# Tuning a minibinder against an InsO family transposase

The target is an InsO family transposase protein from Actinomycetes, possibly a single domain of it.

Target sequence: MRGRGFPEDDVGRRADTRPDLVLRDFRPDPSAVDIRWCGDITYIPTDEGWLYLATVIDIASRRVVGRATADHLRTELVADALRAACHQRRPAGSVIFHSDRGCQYTSLELALLADQLGVRLSAGRTGQCWDNALAESFFAALNNELIGIQPWPSRSAAHTAIFEWIESWYNLDRLHSSLDDRSPADYEAALAA

Starting design, an 85-residue minibinder: MEIEVTLKKGGKEEKATLEEEDLPQRPVELSTDDNFVVLGIFKRKDYAKVQVDVYDKKSDEVKVYKMKVPLEDLGKIVVDVEKLQ

This is the structural model for those sequences.
Amino acid sequence: MRGRGFPEDDVGRRADTRPDLVLRDFRPDPSAVDIRWCGDITYIPTDEGWLYLATVIDIASRRVVGRATADHLRTELVADALRAACHQRRPAGSVIFHSDRGCQYTSLELALLADQLGVRLSAGRTGQCWDNALAESFFAALNNELIGIQPWPSRSAAHTAIFEWIESWYNLDRLHSSLDDRSPADYEAALAA
Amino acid sequence: MEIEVTLKKGGKEEKATLEEEDLPQRPVELSTDDNFVVLGIFKRKDYAKVQVDVYDKKSDEVKVYKMKVPLEDLGKIVVDVEKLQ
């Protein structure tokens, strides 16, 4: 079963190929969780201006493990999301954090924080990144299921709704074909069994 | 309906083609030496709101500009950040 947000086929993608994490293995892979995270920033329209959302998503489980919002695009936004992910997950080993090459993700400030947290920064090729497709799939779900269905009067209202949607729906109950029709939380719970 | 967007500041510009059905989900972005600029289009009952956030990379401040565009003019949107008030 194929999840949305993966490349549509293998043709023409040899140089930028992502692992196909859904083929042939319906059992959770504990060795893949907290190994690779991806991050991106999306833009939430409100009547007060854009609310910027930075997310950190576990590539194996699709779980949002870190998140932050701000009314600005400073590196602090991304740093806060990464710090939150590390605090919540406390990974035992080194994590590779994939991102596009946005100015926030290539800053010296972020590189210093990542070193302090024991996280290795990785950027995709210029203009192309498998992990961006994963982040884009998350943002499409967020837009289609929450953000795009109504206008938002304030950044605070959007923030509250987004955090509730992530924690109460996306992580807990939203099924993913790439996880053999399990939610991120159910996939990770199977690891503990 | 397609919407042609040109976002410019100084000597730099970004062009994009958006679909009306997908508003406001894909902003148009422009990065310059000093600024990061984000443009979104929000359809209202009788007009479209064009919102432009101008982030200053040195001061870490954001200025927000909002403009009404008549729906009959929505097919082509040109925004020059230097001319915003």

Every structure and outcome here is a computer prediction, with no laboratory measurement behind it.

The starting design rests a loop and several strands against the target. Binder Pro24, Pro27 and Phe42 lie against a patch formed by target Tyr43, Pro45 and Trp50. Binder Glu29 and Asp53 hydrogen-bond to target Tyr43 and Tyr52, respectively. Binder Phe36, Val38, Tyr55, Asp60 and Val62 meet the target loop of His72, Leu73 and Arg74. Substitutions always refer to the binder, and each trial is compared with the current lead, initially this design.

## Trial 1: Glu29Tyr

Here Glu29Tyr is examined, and predicted binding is essentially unaffected. On the binder's third strand, Glu29 lies against target Tyr43 and hydrogen-bonds to it. The tyrosine finds no lasting partner, and binder Tyr55 also loses contact with target Arg74. The hydrogen bond appears dispensable, perhaps because water can replace it. The starting design remains the current lead.

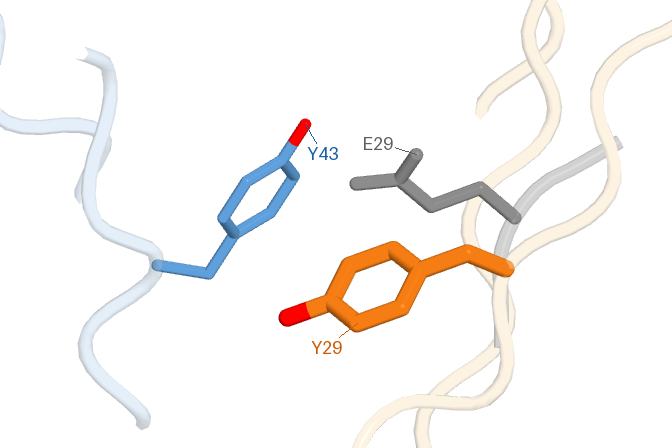
Glu29Tyr beside target Tyr43, with the old side chain in gray, the new one in orange and the target in blue. Only one of the repeated predictions is pictured each time, with dashes for its possible hydrogen bonds; the text goes by what most predictions agree on, which may be fewer bonds.

## Trial 2: Arg26Thr, Phe36Leu and Val62Tyr

With Arg26Thr, Phe36Leu and Val62Tyr together, affinity is expected to increase. Loop position 26 has no stable target contact before or after. On the fourth strand, Phe36 sits against target Leu73, whereas leucine only grazes that residue and its surroundings.

On the sixth strand, Val62 touches target His72, while tyrosine extends along His72, Leu73 and Arg74 and hydrogen-bonds to target Tyr52. This broader coverage is a plausible source of the gain, although the trial cannot separate the substitutions. All three enter the current lead.

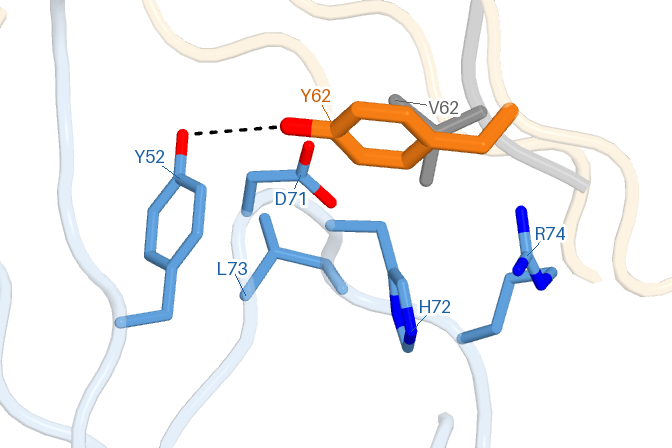
Val62Tyr with target Tyr52 and Asp71 to Arg74, the old binder overlaid on the new pose.

## Trial 3: Tyr55Trp

The computed verdict on Tyr55Trp is greatly improved binding. In the current lead, Tyr55 on the fifth strand contacts target Leu73, Arg74 and Cys103 and hydrogen-bonds to Thr75. Tryptophan gives up that bond and lies against Leu73, Arg74 and Thr75.

The surrounding interface adjusts. Binder Leu36 and Val38 settle onto target Leu73, while Tyr62 loses its bond to target Tyr52. Binder Asp60 trades a hydrogen bond to the target Thr75 backbone for a salt bridge with Arg74, and is no longer close to the like-charged target Glu109. The larger ring probably buries this surface better and supports a more favorable fit nearby. Trp55 is carried forward.

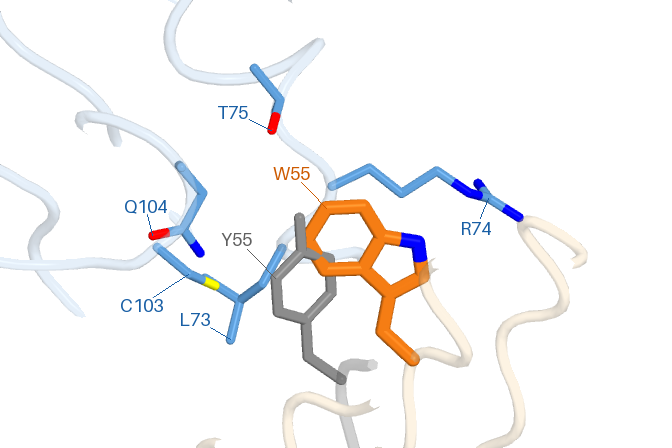
Tyr55Trp among target Leu73, Arg74, Thr75, Cys103 and Gln104.

## Trial 4: Tyr62Ala

Tyr62Ala is predicted to be strongly unfavorable. Tyr62 now covers target His72, Leu73 and Arg74 and hydrogen-bonds to the Leu73 backbone. With alanine, the binder cannot be placed reliably on the target. A methyl group offers neither the ring's surface nor its hydroxyl, which suggests that tyrosine anchors this loop. The current lead keeps it.

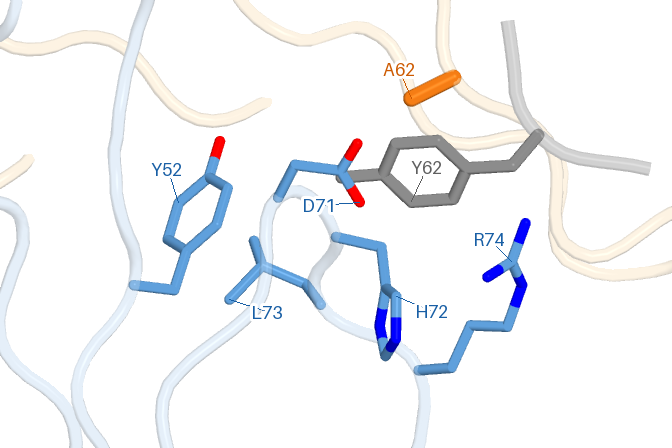
Tyr62Ala near target Tyr52 and Asp71 to Arg74.

## Trial 5: Gln25Met, Glu29Arg and Leu36Gly

For Gln25Met, Glu29Arg and Leu36Gly, the model returns severely impaired binding. Beforehand, loop residue Gln25 brushes target Pro45, Trp50 and Asn143, Glu29 bonds to target Tyr43, and Leu36 rests on target Leu73 and Cys103. The variant has no dependable placement, so its contacts are unknown. Glycine removes a hydrophobic side chain and can destabilize a strand, but the charge reversal or the methionine may also contribute. None is retained.

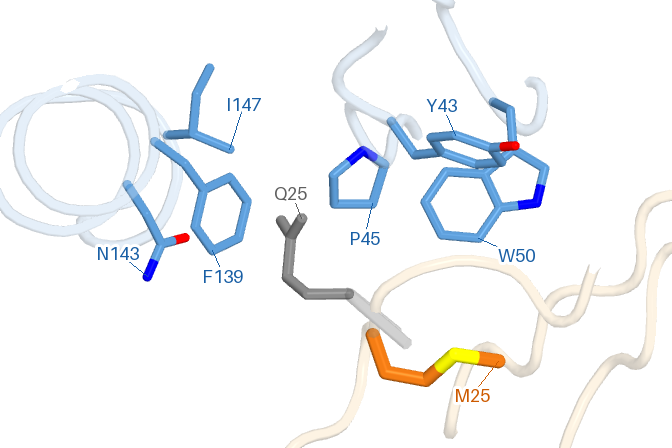
Gln25Met near target Tyr43, Pro45, Trp50 and Asn143, the variant overlaid on the earlier pose.

## Trial 6: Ala48Val

The binder is changed by Ala48Val, with little net effect on predicted binding. Neither side chain at this fifth-strand position engages the target consistently. Binder Thr26 gains contact with target Tyr43, to no evident benefit, and the current lead stands.

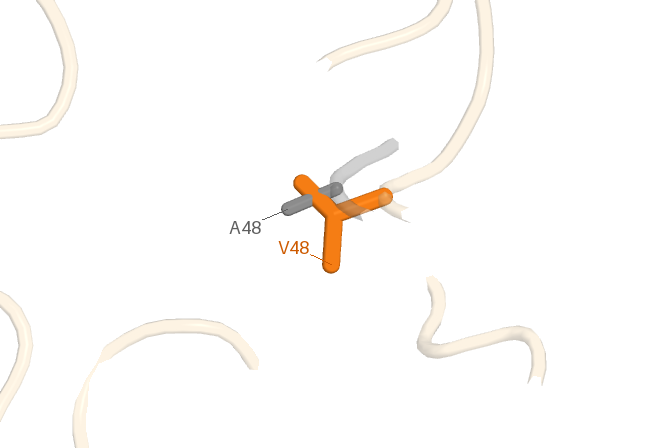
Ala48Val, with no target residue close enough to draw.

## Trial 7: Gln51Glu

Gln51Glu is examined next and leaves modelled binding much as it was. Gln51, also on the fifth strand, skims target Gly49, Trp50 and Tyr52. Glutamate just reaches target Glu48, Gly49, Trp50 and Arg155, and binder Arg44 gains a salt bridge with target Asp47. Such peripheral charges may matter little because water screens them. The substitution is not adopted.

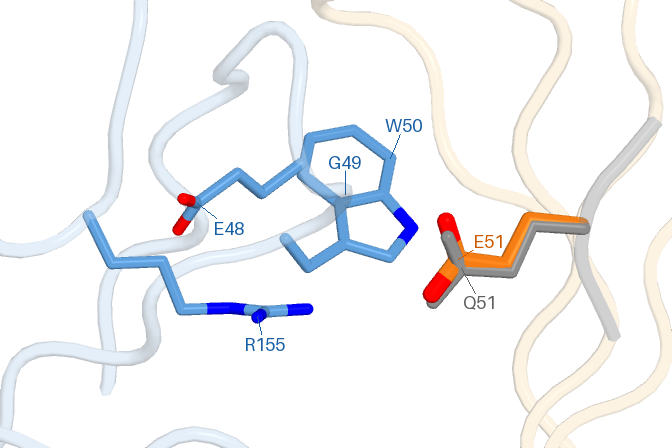
Gln51Glu near target Glu48, Gly49, Trp50 and Arg155, the old binder overlaid on the new pose.

## Trial 8: Gln51Glu, Tyr62Val and Lys83Glu

When Gln51Glu, Tyr62Val and Lys83Glu are combined, expected affinity falls sharply. Position 51 stays marginal, and loop position 83 stays clear of the target. Val62 still touches target Leu73 and Arg74, but loses His72 and the backbone hydrogen bond. Binder Leu36 leaves target Leu73 and Cys103, and Trp55 leaves Thr75. Binder Asp60 regains its bond to the target Thr75 backbone but again approaches Glu109.

Since Gln51Glu alone is neutral and alanine at 62 is damaging, removal of the tyrosine is the likeliest cause, although valine is not tested alone. The current lead is unchanged.

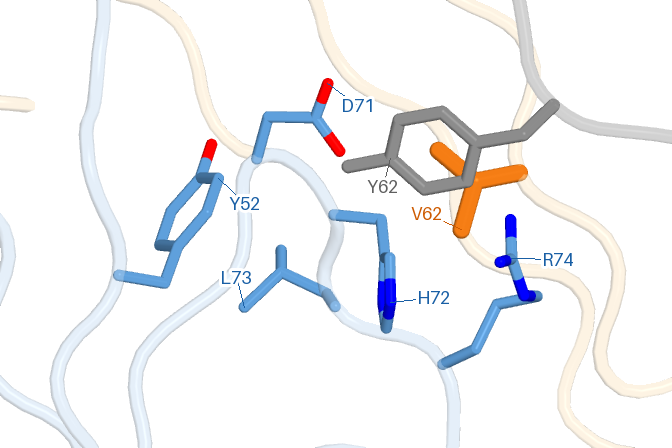
Tyr62Val near target Tyr52 and Asp71 to Arg74.

## Trial 9: Glu4Asn

The verdict on Glu4Asn is that predicted binding holds steady. Neither residue at this first-strand position has a persistent target contact, so the lost charge presumably goes unnoticed. Glu4 stays.

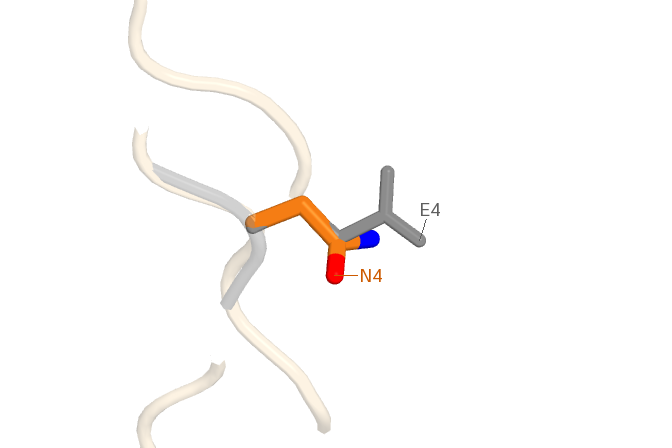
Glu4Asn, the old binder overlaid on the new pose, with no target residue near enough to show.

## Trial 10: Leu36Ala, Phe42Tyr and Asp53Asn

Together, Leu36Ala, Phe42Tyr and Asp53Asn are computed to be highly unfavorable. All three alter interface residues. Leu36 meets target Leu73 and Cys103, Phe42 on the fourth strand covers target Pro45, Gly49 and Trp50, and Asp53 on the fifth bonds to target Tyr52.

No convincing bound arrangement emerges for the variant. Alanine could leave a cavity, the added hydroxyl could crowd a nonpolar contact, and asparagine is a weaker hydrogen-bond acceptor than aspartate. Their shares cannot be separated, and all are discarded.

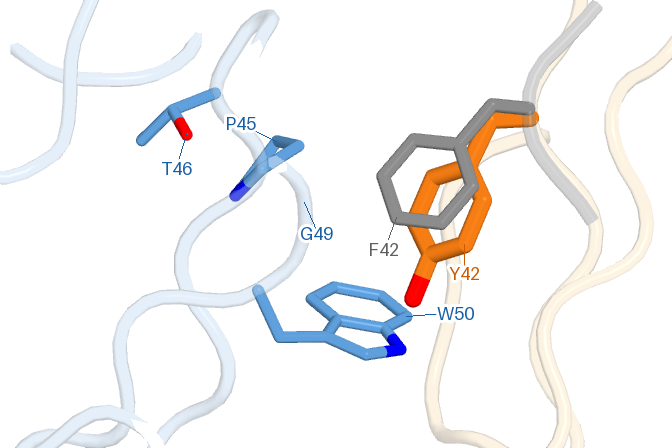
Phe42Tyr near target Pro45, Thr46, Gly49 and Trp50, the variant overlaid on the earlier pose.

## Trial 11: Gln25Gly

For Gln25Gly, the model predicts improved binding. Glutamine lightly touches target Pro45, Trp50 and Asn143, whereas glycine only grazes Trp50. The contacts do not explain the gain. Glycine may relieve crowding or let the loop between binder Pro24 and Pro27 turn more easily. It joins the current lead.

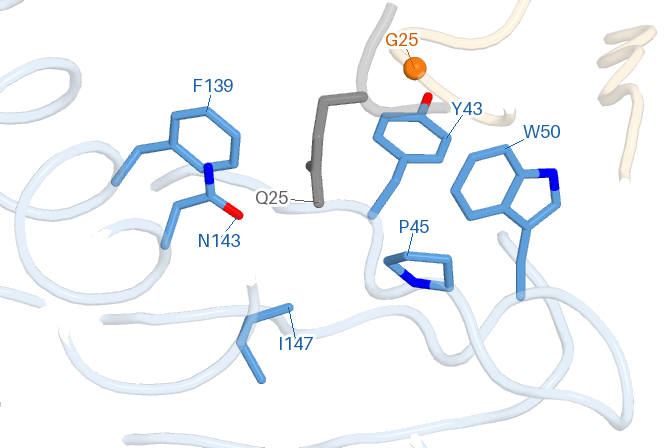
Gln25Gly near target Tyr43, Pro45, Trp50 and Asn143.

## Trial 12: Tyr62Ala

The binder, now carrying Gly25, is changed by Tyr62Ala, and a large predicted impairment follows. Without the ring against target His72, Leu73 and Arg74 and the bond to the Leu73 backbone, placement again becomes uncertain. The gain from Gly25 evidently cannot compensate, and Tyr62 remains.

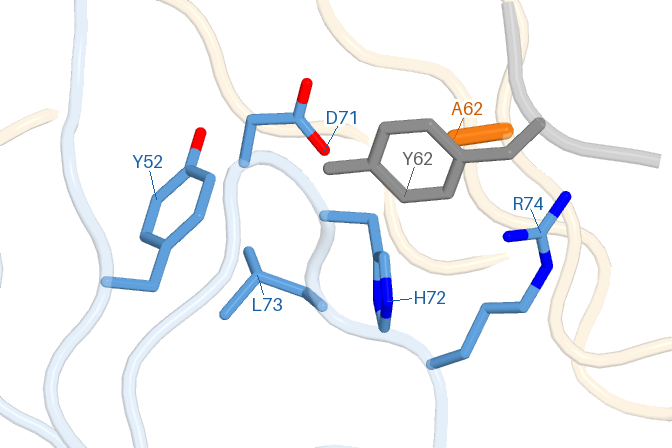
Tyr62Ala near target Tyr52 and Asp71 to Arg74, the variant overlaid on the earlier pose.

## Trial 13: Pro24Thr, Pro27Ala and Gln51Glu

Here Pro24Thr, Pro27Ala and Gln51Glu are examined together, and predicted binding is diminished. Pro24 sits against target Pro45 and Trp50, while threonine only brushes Pro45. Ala27 preserves the proline's contacts with target Tyr43 and Trp50, and position 51 remains peripheral. Prolines both stiffen a loop and stack well on aromatic rings, so losing either property could account for the decline. The current lead stands.

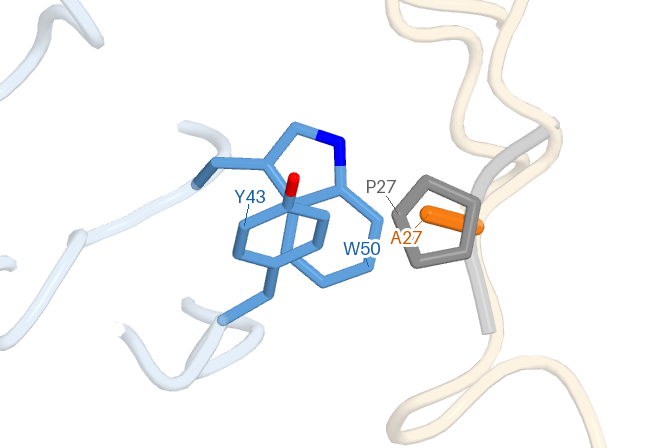
Pro27Ala beside target Tyr43 and Trp50.

## Trial 14: Glu14Val, Pro24Thr and Ala48Val

With Glu14Val, Pro24Thr and Ala48Val, affinity is expected to drop steeply. Positions 14, on the second strand, and 48 make no regular target contact in either form. Thr24 again loses target Trp50 and only grazes Pro45.

The fit also shifts. The binder Gly25 backbone bonds to target Trp50, Val38 moves from target Leu73 to Tyr43 and Trp50, and Leu36 loses target Leu73 and Cys103. Pro24Thr is shared with the preceding trial and is the main suspect, though never isolated. Nothing is carried forward.

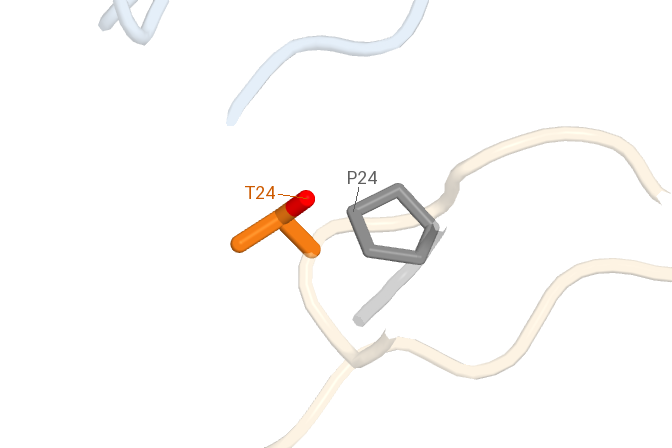
Pro24Thr, the old binder overlaid on the new pose, with no target residue close enough to draw.

## Trial 15: Leu18Ile

The computed verdict on Leu18Ile is little change in binding. This conservative exchange on the second strand makes and breaks no stable target contact. The current lead keeps leucine.

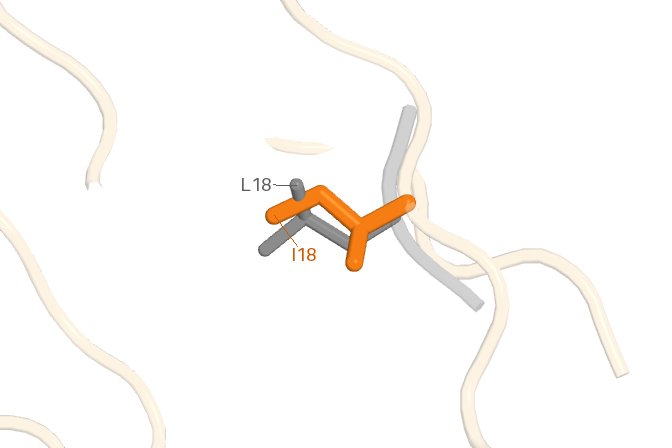
Leu18Ile, with no target residue near enough to show.

## Trial 16: Trp55Asp

Trp55Asp is modelled as strongly unfavorable. In the current lead, tryptophan lies against target Arg74, Thr75 and Cys103. Aspartate makes only glancing contact with Leu73 and Arg74, and binder Lys66 loses its hydrogen bond to the target Glu48 backbone. Despite the nearby arginine, a small acid appears unable to replace a broad ring. Trp55 is retained.

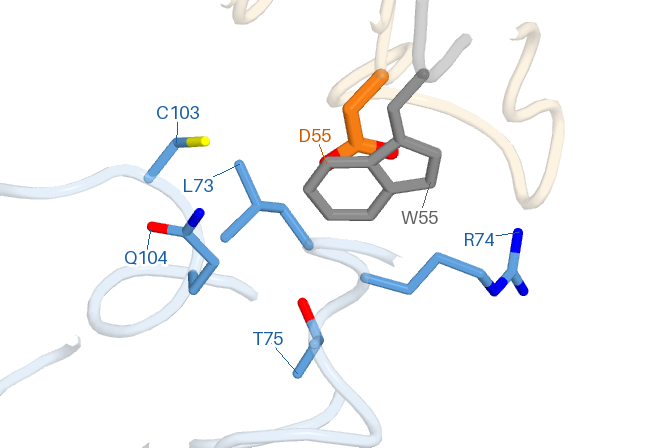
Trp55Asp among target Leu73, Arg74, Thr75, Cys103 and Gln104.

## What the target wants from a binder

The best design carries Gln25Gly, Arg26Thr, Phe36Leu, Tyr55Trp and Val62Tyr. It is predicted to bind far better than the starting design, with a confidently modelled interface.

Final sequence: MEIEVTLKKGGKEEKATLEEEDLPGTPVELSTDDNLVVLGIFKRKDYAKVQVDVWDKKSDEYKVYKMKVPLEDLGKIVVDVEKLQ

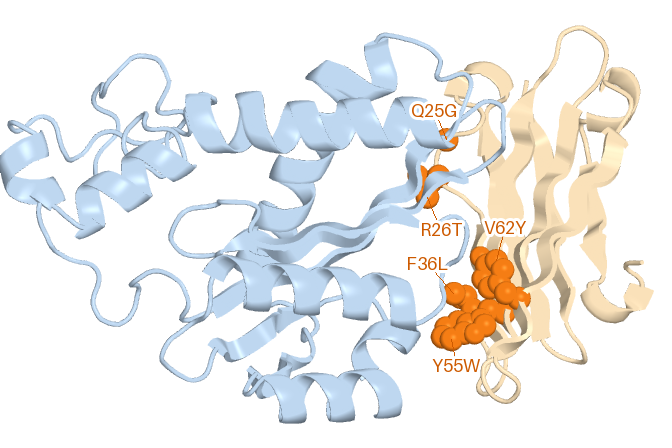
The final complex, with the target in pale blue, the binder in pale orange and side chains that differ from the start as orange spheres.

The predictions most clearly favor large aromatic side chains along the target stretch from His72 to Thr75. At binder position 55, tryptophan outperforms tyrosine and aspartate. At 62, tyrosine supplies both a covering ring and a hydrogen bond to the target backbone. Binder Leu36 and Val38 add hydrophobic contact with target Leu73, and Asp60 pairs with target Arg74.

At the patch of target Tyr43, Pro45 and Trp50, the predictions favor glycine over glutamine at binder position 25. Keeping binder Pro24, Pro27, Phe42 and the Asp53 bond to target Tyr52 is prudent, though that evidence comes only from combined substitutions. The single changes tried at binder positions 4, 18, 29, 48 and 51 matter little. Above all, the predictions argue against small side chains at 55 and 62 and, less directly, against trimming Leu36 or replacing Pro24.